Biochemist: What are we binding, and with what?

Structural biologist: The target is a bacterial DUF2147 domain-containing protein, possibly a single domain of it: MKFKIALLTIFLTMTVGLNTSFAQQNLVEGFWLTQNERSVIETFKCDEGLCGKIHWIIDGGMTSDSENPDINLKNRPLCNLGILWGFSQNPSNPNVWEGGKIYKADDGDTYSATLSVKDANTLFVRGYVGLPIFGKSQTWTRVSPANYPSCGI

The starting design is a 91-residue minibinder: MKVIETFMFDDLLERTYYDEEKEKLVYVNLAKKEDGLELGIMIKTPEGTKEYVFFAKDFEELKEILENFKGIDDEDLKKDIIDTNEIFLNQ

Folding the sequences together gives this model.
């Protein structure tokens, strides 16, 4: 008799699991190790569509926005700096996010950008000035934030 | 002229050539599109930068465009561009 009661309890808990399927639709969100492995970028939904910020920086890496052309911004920390903004999901291909910008702290320049989810662990990042065909591309790899502690801590 | 970088992912081939003697960089980017192929060629020298964009319906048209392209007079470079684009498109 005790096993029949346990089976009914397990069945009721399985119906709660239906709610979790609504939380897993956007693979573009997460924590991404850059191609050169010097930083981790967190991507997330925002009022502007999709945004991203610097989550982790390699030891000995750049910590201030010193290459920024605006003298008033040169001393701001790179940690938690927003570097991705303004992306819109392509209605015909939901894995493609376009029309956005990426700020490259290394040179202080902002590029037009496209993000493409290639698989669950791979983000294709393309930056360009002018025509998209003259862009340059990188592959970012999904990581766990447990392995890459926030630089803000 | 040496190949110094190749990036290949999904519908995109990016390839960079460098001539140290002439200080010349040639960027050759090919994108597969729904209705054909887009090819970008950017040539950087100390004298400036030249940009060229071509559209082709398929590889045979792309090859003809590249064979007749007067912005590159290095026949070995043209051959490498054609061969690399063909390999990429057949994968």
């Amino acid at each position: 008799m005790k096993f029949k009661i346990a089976l009914l309890t397990i069945f009721l808990t399985m119906t709660v699991g239906l709610n979790t399927s609504f939380a897993q639709q956007n693979l573009v969100e997460g924590f991404w190790l850059t191609q050169n492995e010097r930083s981790v970028i967190e991507t997330f939904k925002c009022d502007e569509g999709l945004c991203g910020k610097i989550h982790w920086i390699i030891d000995g890496g750049m910590t201030s926005d010193s290459e920024n052309p605006d003298i008033n911004l040169k001393n701001r920390p790179l940690c938690n700096l927003g570097i991705l903004w303004g992306f819109s999901q392509n209605p015909s291909n939901p894995n493609v996010w376009e029309g956005g910008k990426i700020y490259k702290a290394d040179d202080g320049d902002t590029y037009s950008a496209t993000l493409s989810v290639k698989d669950a662990n791979t983000l294709f990042v393309r930056g360009y000035v002018g025509l998209p065909i003259f862009g340059k591309s990188q592959t970012w790899t999904r990581v766990s934030p447990a392995n890459y502690p926030s630089c803000g801590i | 002229m040496k190949v110094i970088e190749t990036f290949m992912f999904d519908d995109l081939l990016e390839r960079t050539y460098y001539d140290e003697e002439k200080e010349k960089l040639v960027y050759v980017n090919l994108a597969k599109k729904e209705d054909g192929l887009e090819l970008g060629i950017m040539i950087k020298t100390p004298e400036g930068t030249k940009e060229y964009v071509f559209f082709a319906k398929d590889f045979e048209e792309l090859k003809e465009i590249l064979e007749n392209f007067k912005g590159i007079d290095d026949e070995d470079l043209k051959k490498d561009i054609i061969d690399t684009n063909e390999i990429f498109l057949n994968q």

Every structure and binding outcome here is computed, not measured.

Biochemist: How does the starting design sit?

Structural biologist: Its strands face the target's strands and an adjoining loop. Binder F7, F9 and L12 gather around target F124. Binder E5, D10 and E14 form salt bridges with target K136, K118 and R126, respectively. Along the target's I133 to G135 stretch, binder N29 hydrogen-bonds to the backbone, E38 lies against I133, and M42, E51 and V53 meet F134. Each candidate is compared with the template, the best design so far.

Biochemist: Binder V53, on strand 5, rests against target F134. What does V53P do?

Structural biologist: It comes out ahead in the prediction and becomes the template. Proline keeps F134 and also reaches target L131. It is usually awkward in a strand, but here its ring probably fits more of the greasy target loop.

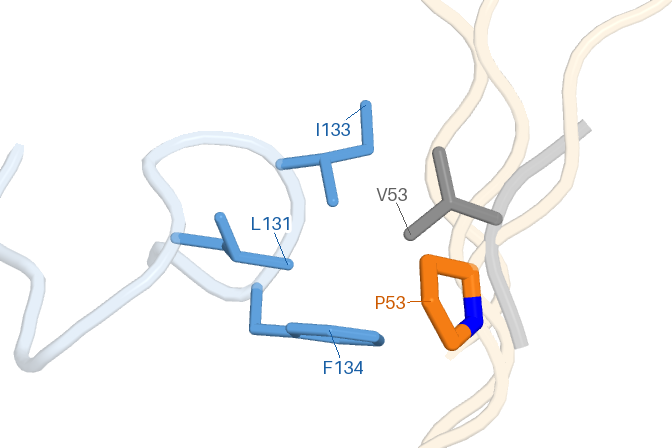
V53P beside target L131, I133 and F134, with the old side chain gray, the new one orange and target residues blue. Only one of the repeated predictions is pictured each time, with dashes for its possible hydrogen bonds; a bond that most other predictions lack is treated as absent in the text.

Biochemist: On strand 3, binder N29 touches target I133 and hydrogen-bonds to the backbone of I133 and G135. How about N29H?

Structural biologist: Predicted binding is weaker. Histidine keeps the I133 interactions but loses the bond to G135. Binder Y27 picks up that backbone and touches F134, while P53 loses L131. The ring seems a poor replacement for the small amide, which can both donate and accept hydrogen bonds.

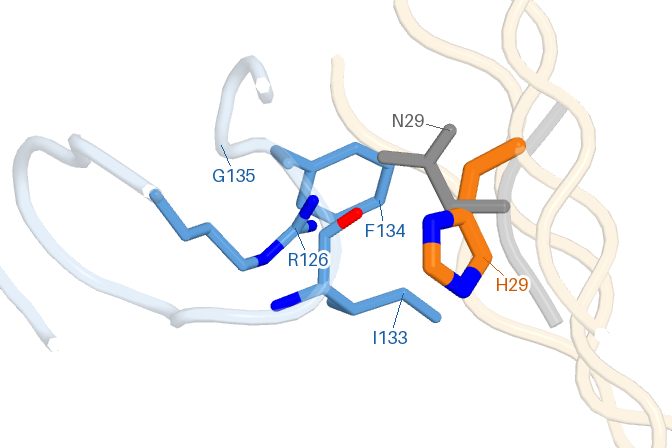
N29H with target R126, I133, F134 and G135.

Biochemist: Binder Y52, on strand 5, only grazes target F134. What about Y52F?

Structural biologist: The prediction is essentially unchanged, so tyrosine stays. Phenylalanine grazes F134 too, suggesting that the hydroxyl contributes little.

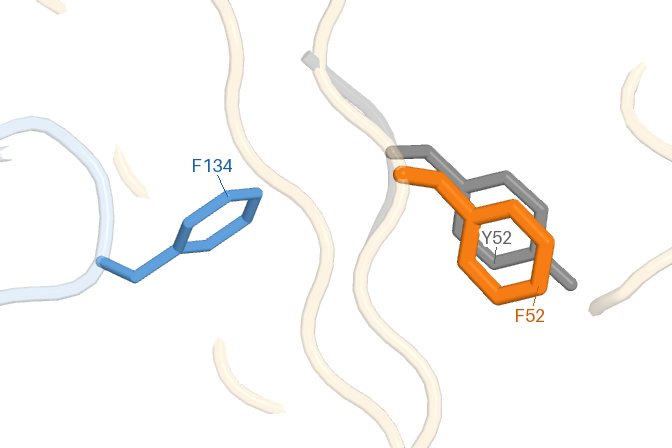
Y52F near target F134.

Biochemist: Next door, binder E51 lies against target F134. And E51I?

Structural biologist: It comes out about level and is not kept. Isoleucine also contacts F134, so simply trading the charge for a hydrophobic group is apparently not enough to help.

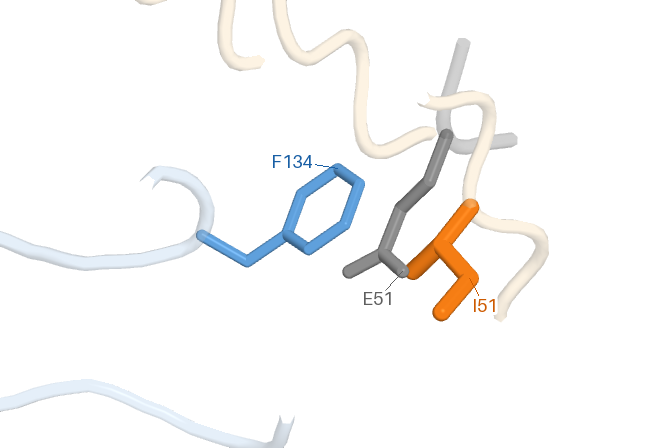
E51I beside target F134.

Biochemist: Binder I41, on strand 4, has marginal contact with target F134. What happens with I41V?

Structural biologist: Predicted binding is much the same, and isoleucine remains. Valine is just as peripheral, so the missing carbon probably does little for the interface.

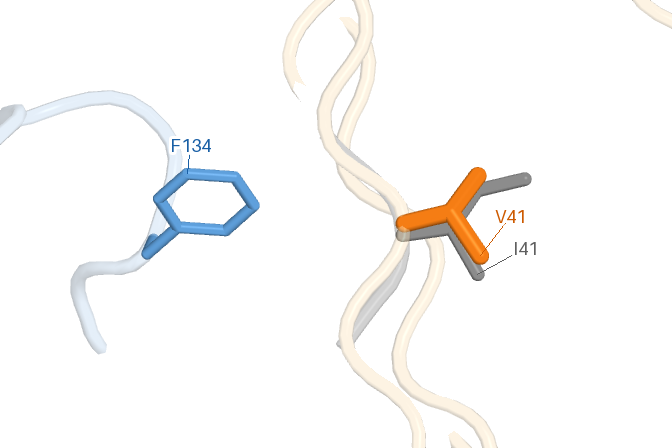
I41V near target F134.

Biochemist: Binder N85, in helix 2, has no lasting contact with the target. What does N85I give?

Structural biologist: No real change in the prediction, so it is dropped. Isoleucine makes no stable contact either, as expected this far from the target.

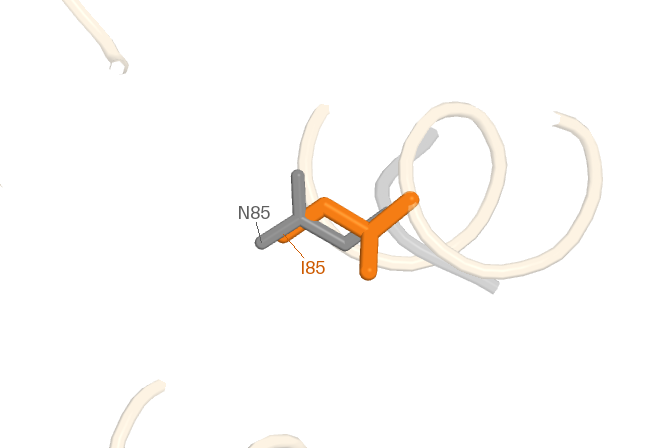
N85I, with no target residue close enough to draw.

Biochemist: Binder E14, on strand 2, pairs with target R126, lies against K136 and S137, and hydrogen-bonds to both the backbone and side chain of S137. How does E14P fare?

Structural biologist: It falls far behind in the prediction, and no reliable bound arrangement emerges. Proline can supply neither the charge nor those side-chain hydrogen bonds, and it may also distort the strand.

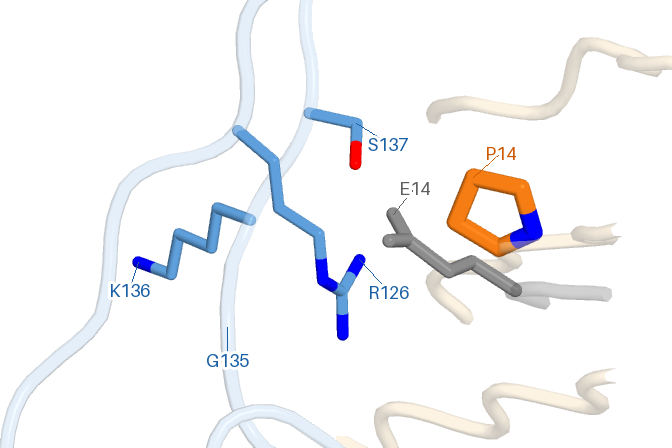
E14P with target R126, G135, K136 and S137.

Biochemist: Back to binder N29, with its bonds to the backbone of target I133 and G135. What about N29R?

Structural biologist: It is predicted to bind far worse, and cannot be placed on the target with confidence. Arginine is long and would bring positive charge near target R126. Taken with histidine, it suggests that this site suits a compact amide better than a larger polar group.

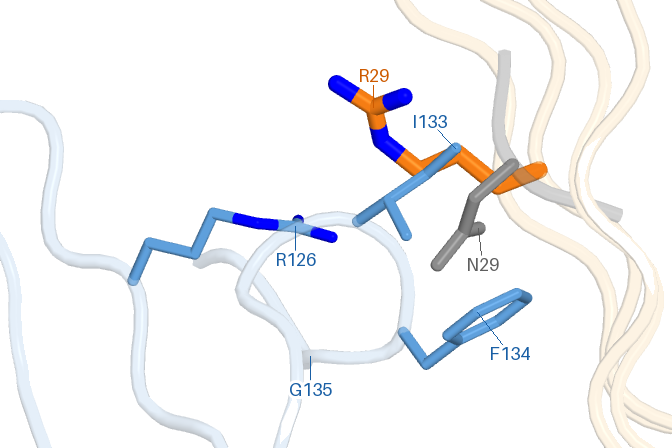
N29R with target R126, I133, F134 and G135.

Biochemist: Binder D10, in a loop, pairs with target K118 in the starting design but has no steady contact in the template. What does D10E do?

Structural biologist: Predicted binding is stronger, and this becomes the template, carrying V53P+D10E. Glutamate lies against K118 and forms a salt bridge with it. The extra methylene probably lets the same charge reach the lysine more reliably.

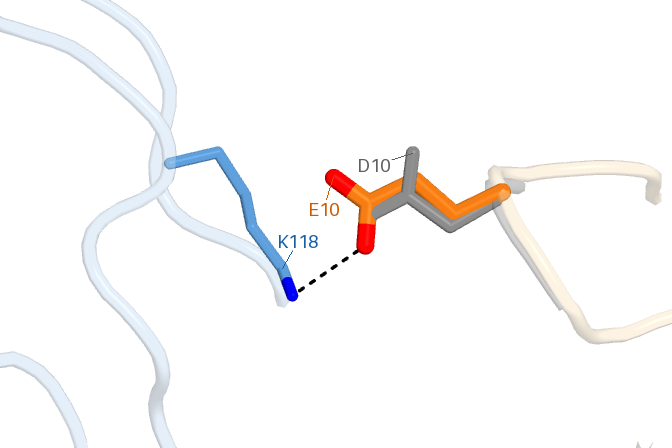
D10E and target K118, with the old binder laid onto the new pose.

Biochemist: Binder E14 still engages target R126, K136 and S137. And E14K?

Structural biologist: The candidate comes out far behind in the prediction, with no trustworthy pose. Lysine would put positive charge near R126 and K136, and cannot accept hydrogen bonds. Since proline fares badly too, the simplest inference is that the carboxylate itself matters.

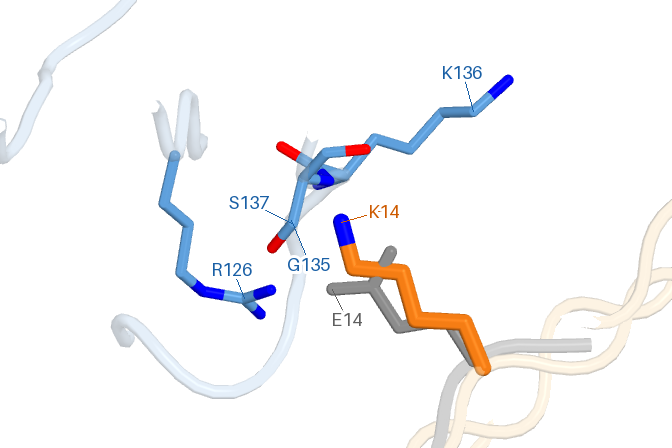
E14K with target R126, G135, K136 and S137, the variant laid onto the earlier design's pose.

Biochemist: Binder G40, on strand 4, just brushes target I133 and F134. What happens with G40D?

Structural biologist: Predicted binding is much weaker, and the modelled complex becomes uncertain. Glycine probably leaves room for those hydrophobic side chains, whereas aspartate would crowd them and bury a charge. This substitution alone cannot separate size from charge.

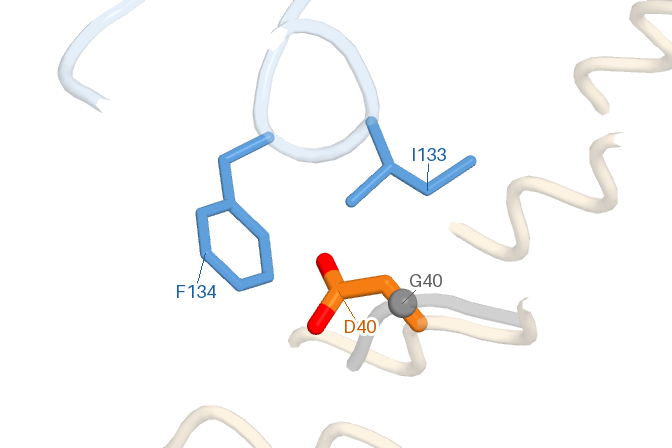
G40D beside target I133 and F134.

Biochemist: Binder E51 is still against target F134. How about E51M?

Structural biologist: It is predicted to bind better and joins the template, now V53P+D10E+E51M. Methionine touches the same F134, so the contacts alone do not explain the gain. Given that isoleucine makes no difference, a long, flexible, unbranched hydrophobic chain may fit the ring more closely.

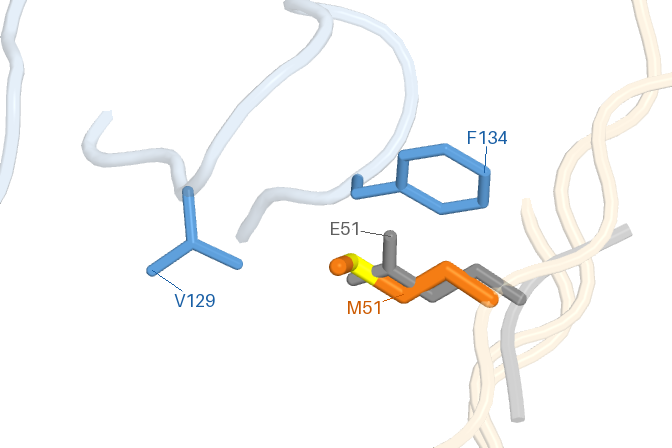
E51M with target V129 and F134.

Biochemist: In this template, binder F9 on strand 1 sits against target K118, F124 and T139. What does F9E do?

Structural biologist: It comes out behind in the prediction. Glutamate retains only F124. Binder E10 also loses K118, salt bridge included, and F7 loses Q138, although E5 gains a hydrogen bond to target Q35. An acid might look attractive near a lysine, but the aromatic ring probably covers this patch better and steadies its neighbors.

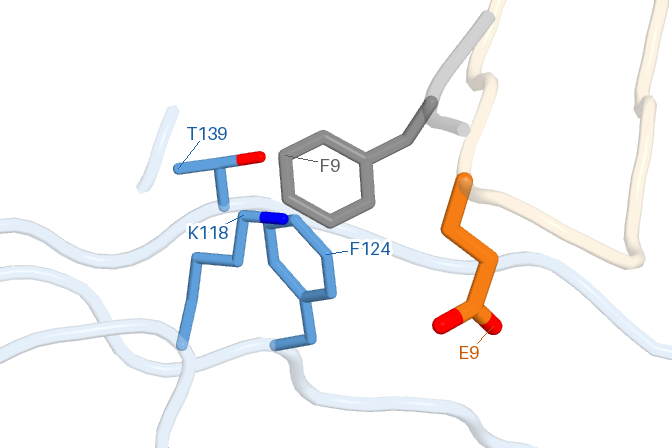
F9E with target K118, F124 and T139.

Biochemist: Binder E5, also on strand 1, forms a salt bridge with target K136. What about E5D?

Structural biologist: The two are about even in the prediction, and glutamate stays. Aspartate makes the same bridge, so the flexible lysine can apparently meet either length of acid.

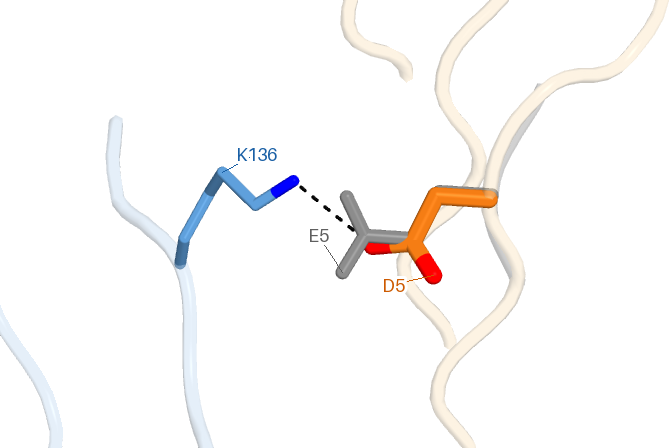
E5D beside target K136.

Biochemist: Binder L25, on strand 3, makes no persistent target contact. And L25E?

Structural biologist: Predicted binding hardly moves, and the template stands. Glutamate finds no steady partner on the target either. That does not tell us whether the binder would fold equally well.

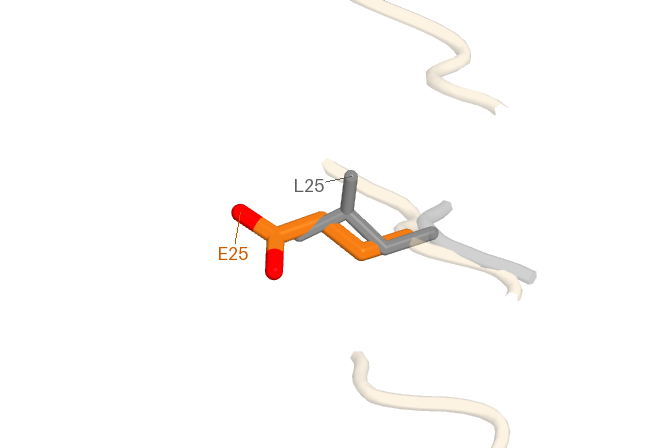
L25E, with no target residue near enough to show.

Biochemist: Binder M8 lies between F7 and F9, without a stable target contact of its own. What does M8Q give?

Structural biologist: A similar prediction, so methionine is retained. Glutamine does not engage the target either. Side chains alternate sides along a strand, so this one probably points away.

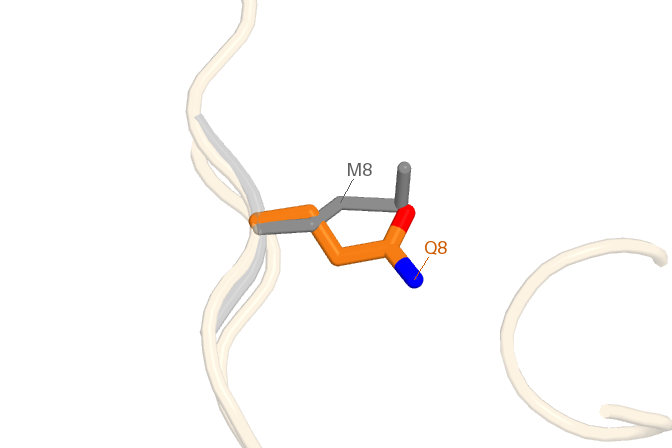
M8Q, with no target residue within drawing range.

Biochemist: Returning to binder E5 and its salt bridge with target K136, how does E5Y fare?

Structural biologist: It is predicted to bind worse. Tyrosine lies along K136 and hydrogen-bonds to the backbone of target S137, but the salt bridge is gone. With aspartate tolerated, negative charge seems more valuable here than these new contacts.

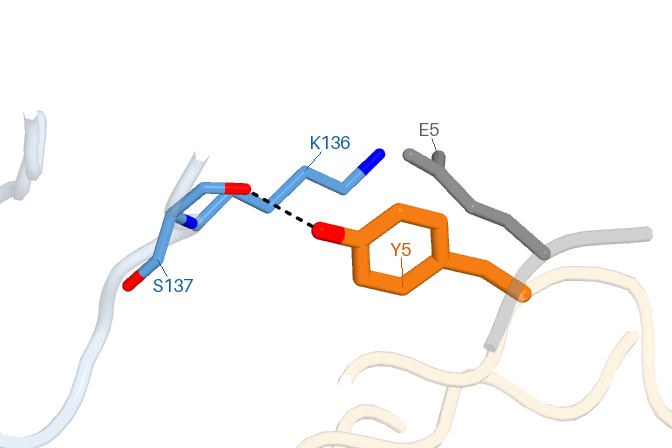
E5Y with target K136 and S137.

Biochemist: Binder L12, on strand 2, only lightly touches target F124, R126 and S137 in the template. What happens with L12A?

Structural biologist: Predicted binding is far weaker. Alanine has no steady target contact, and binder F7 loses F124, S137 and Q138, while F9 picks up S137. Leucine probably props the aromatic cluster in place, so its light direct contact understates its role.

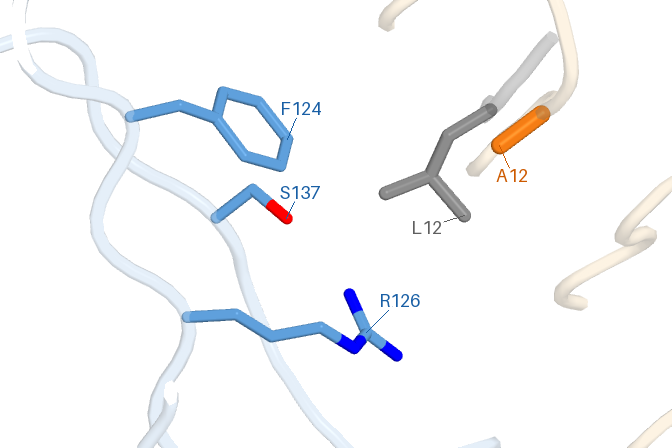
L12A with target F124, R126 and S137.

Biochemist: Which design is best overall?

Structural biologist: The one carrying V53P+D10E+E51M: MKVIETFMFEDLLERTYYDEEKEKLVYVNLAKKEDGLELGIMIKTPEGTKMYPFFAKDFEELKEILENFKGIDDEDLKKDIIDTNEIFLNQ

It comes out far ahead of the starting design in the prediction, and its modelled interface is confident.

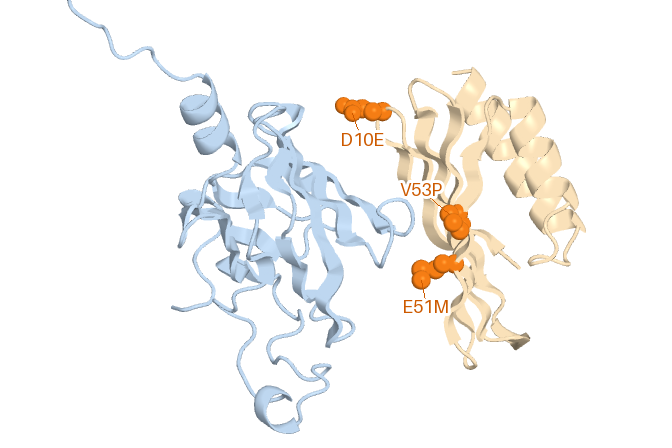
The whole final complex, with the target pale blue, the binder pale orange and the side chains that differ from the start as orange spheres.

Biochemist: So what does this target want from a binder?

Structural biologist: The predictions favor hydrophobic cover for two patches, with acids placed to meet the target's basic residues. Around target F124, they favor the aromatic F9 alongside F7, supported by the bulk of L12. At the target loop, they favor P53 against L131 and F134, M51 against F134, and glycine at binder position 40, which seems to leave room. Binder M42 and E38 also touch this loop, though neither is varied here.

Among polar contacts, they favor E14 for target R126 and S137, the small amide of N29 for the I133 and G135 backbone, the longer acid E10 for K118, and either acid at position 5 for K136. The substitutions at binder positions 8, 25, 41, 52 and 85 make little difference. The predictions argue against removing the acid at 5 or 14, enlarging 29, shrinking 12, or putting an acid at 9 or 40, where the binder faces hydrophobic target side chains.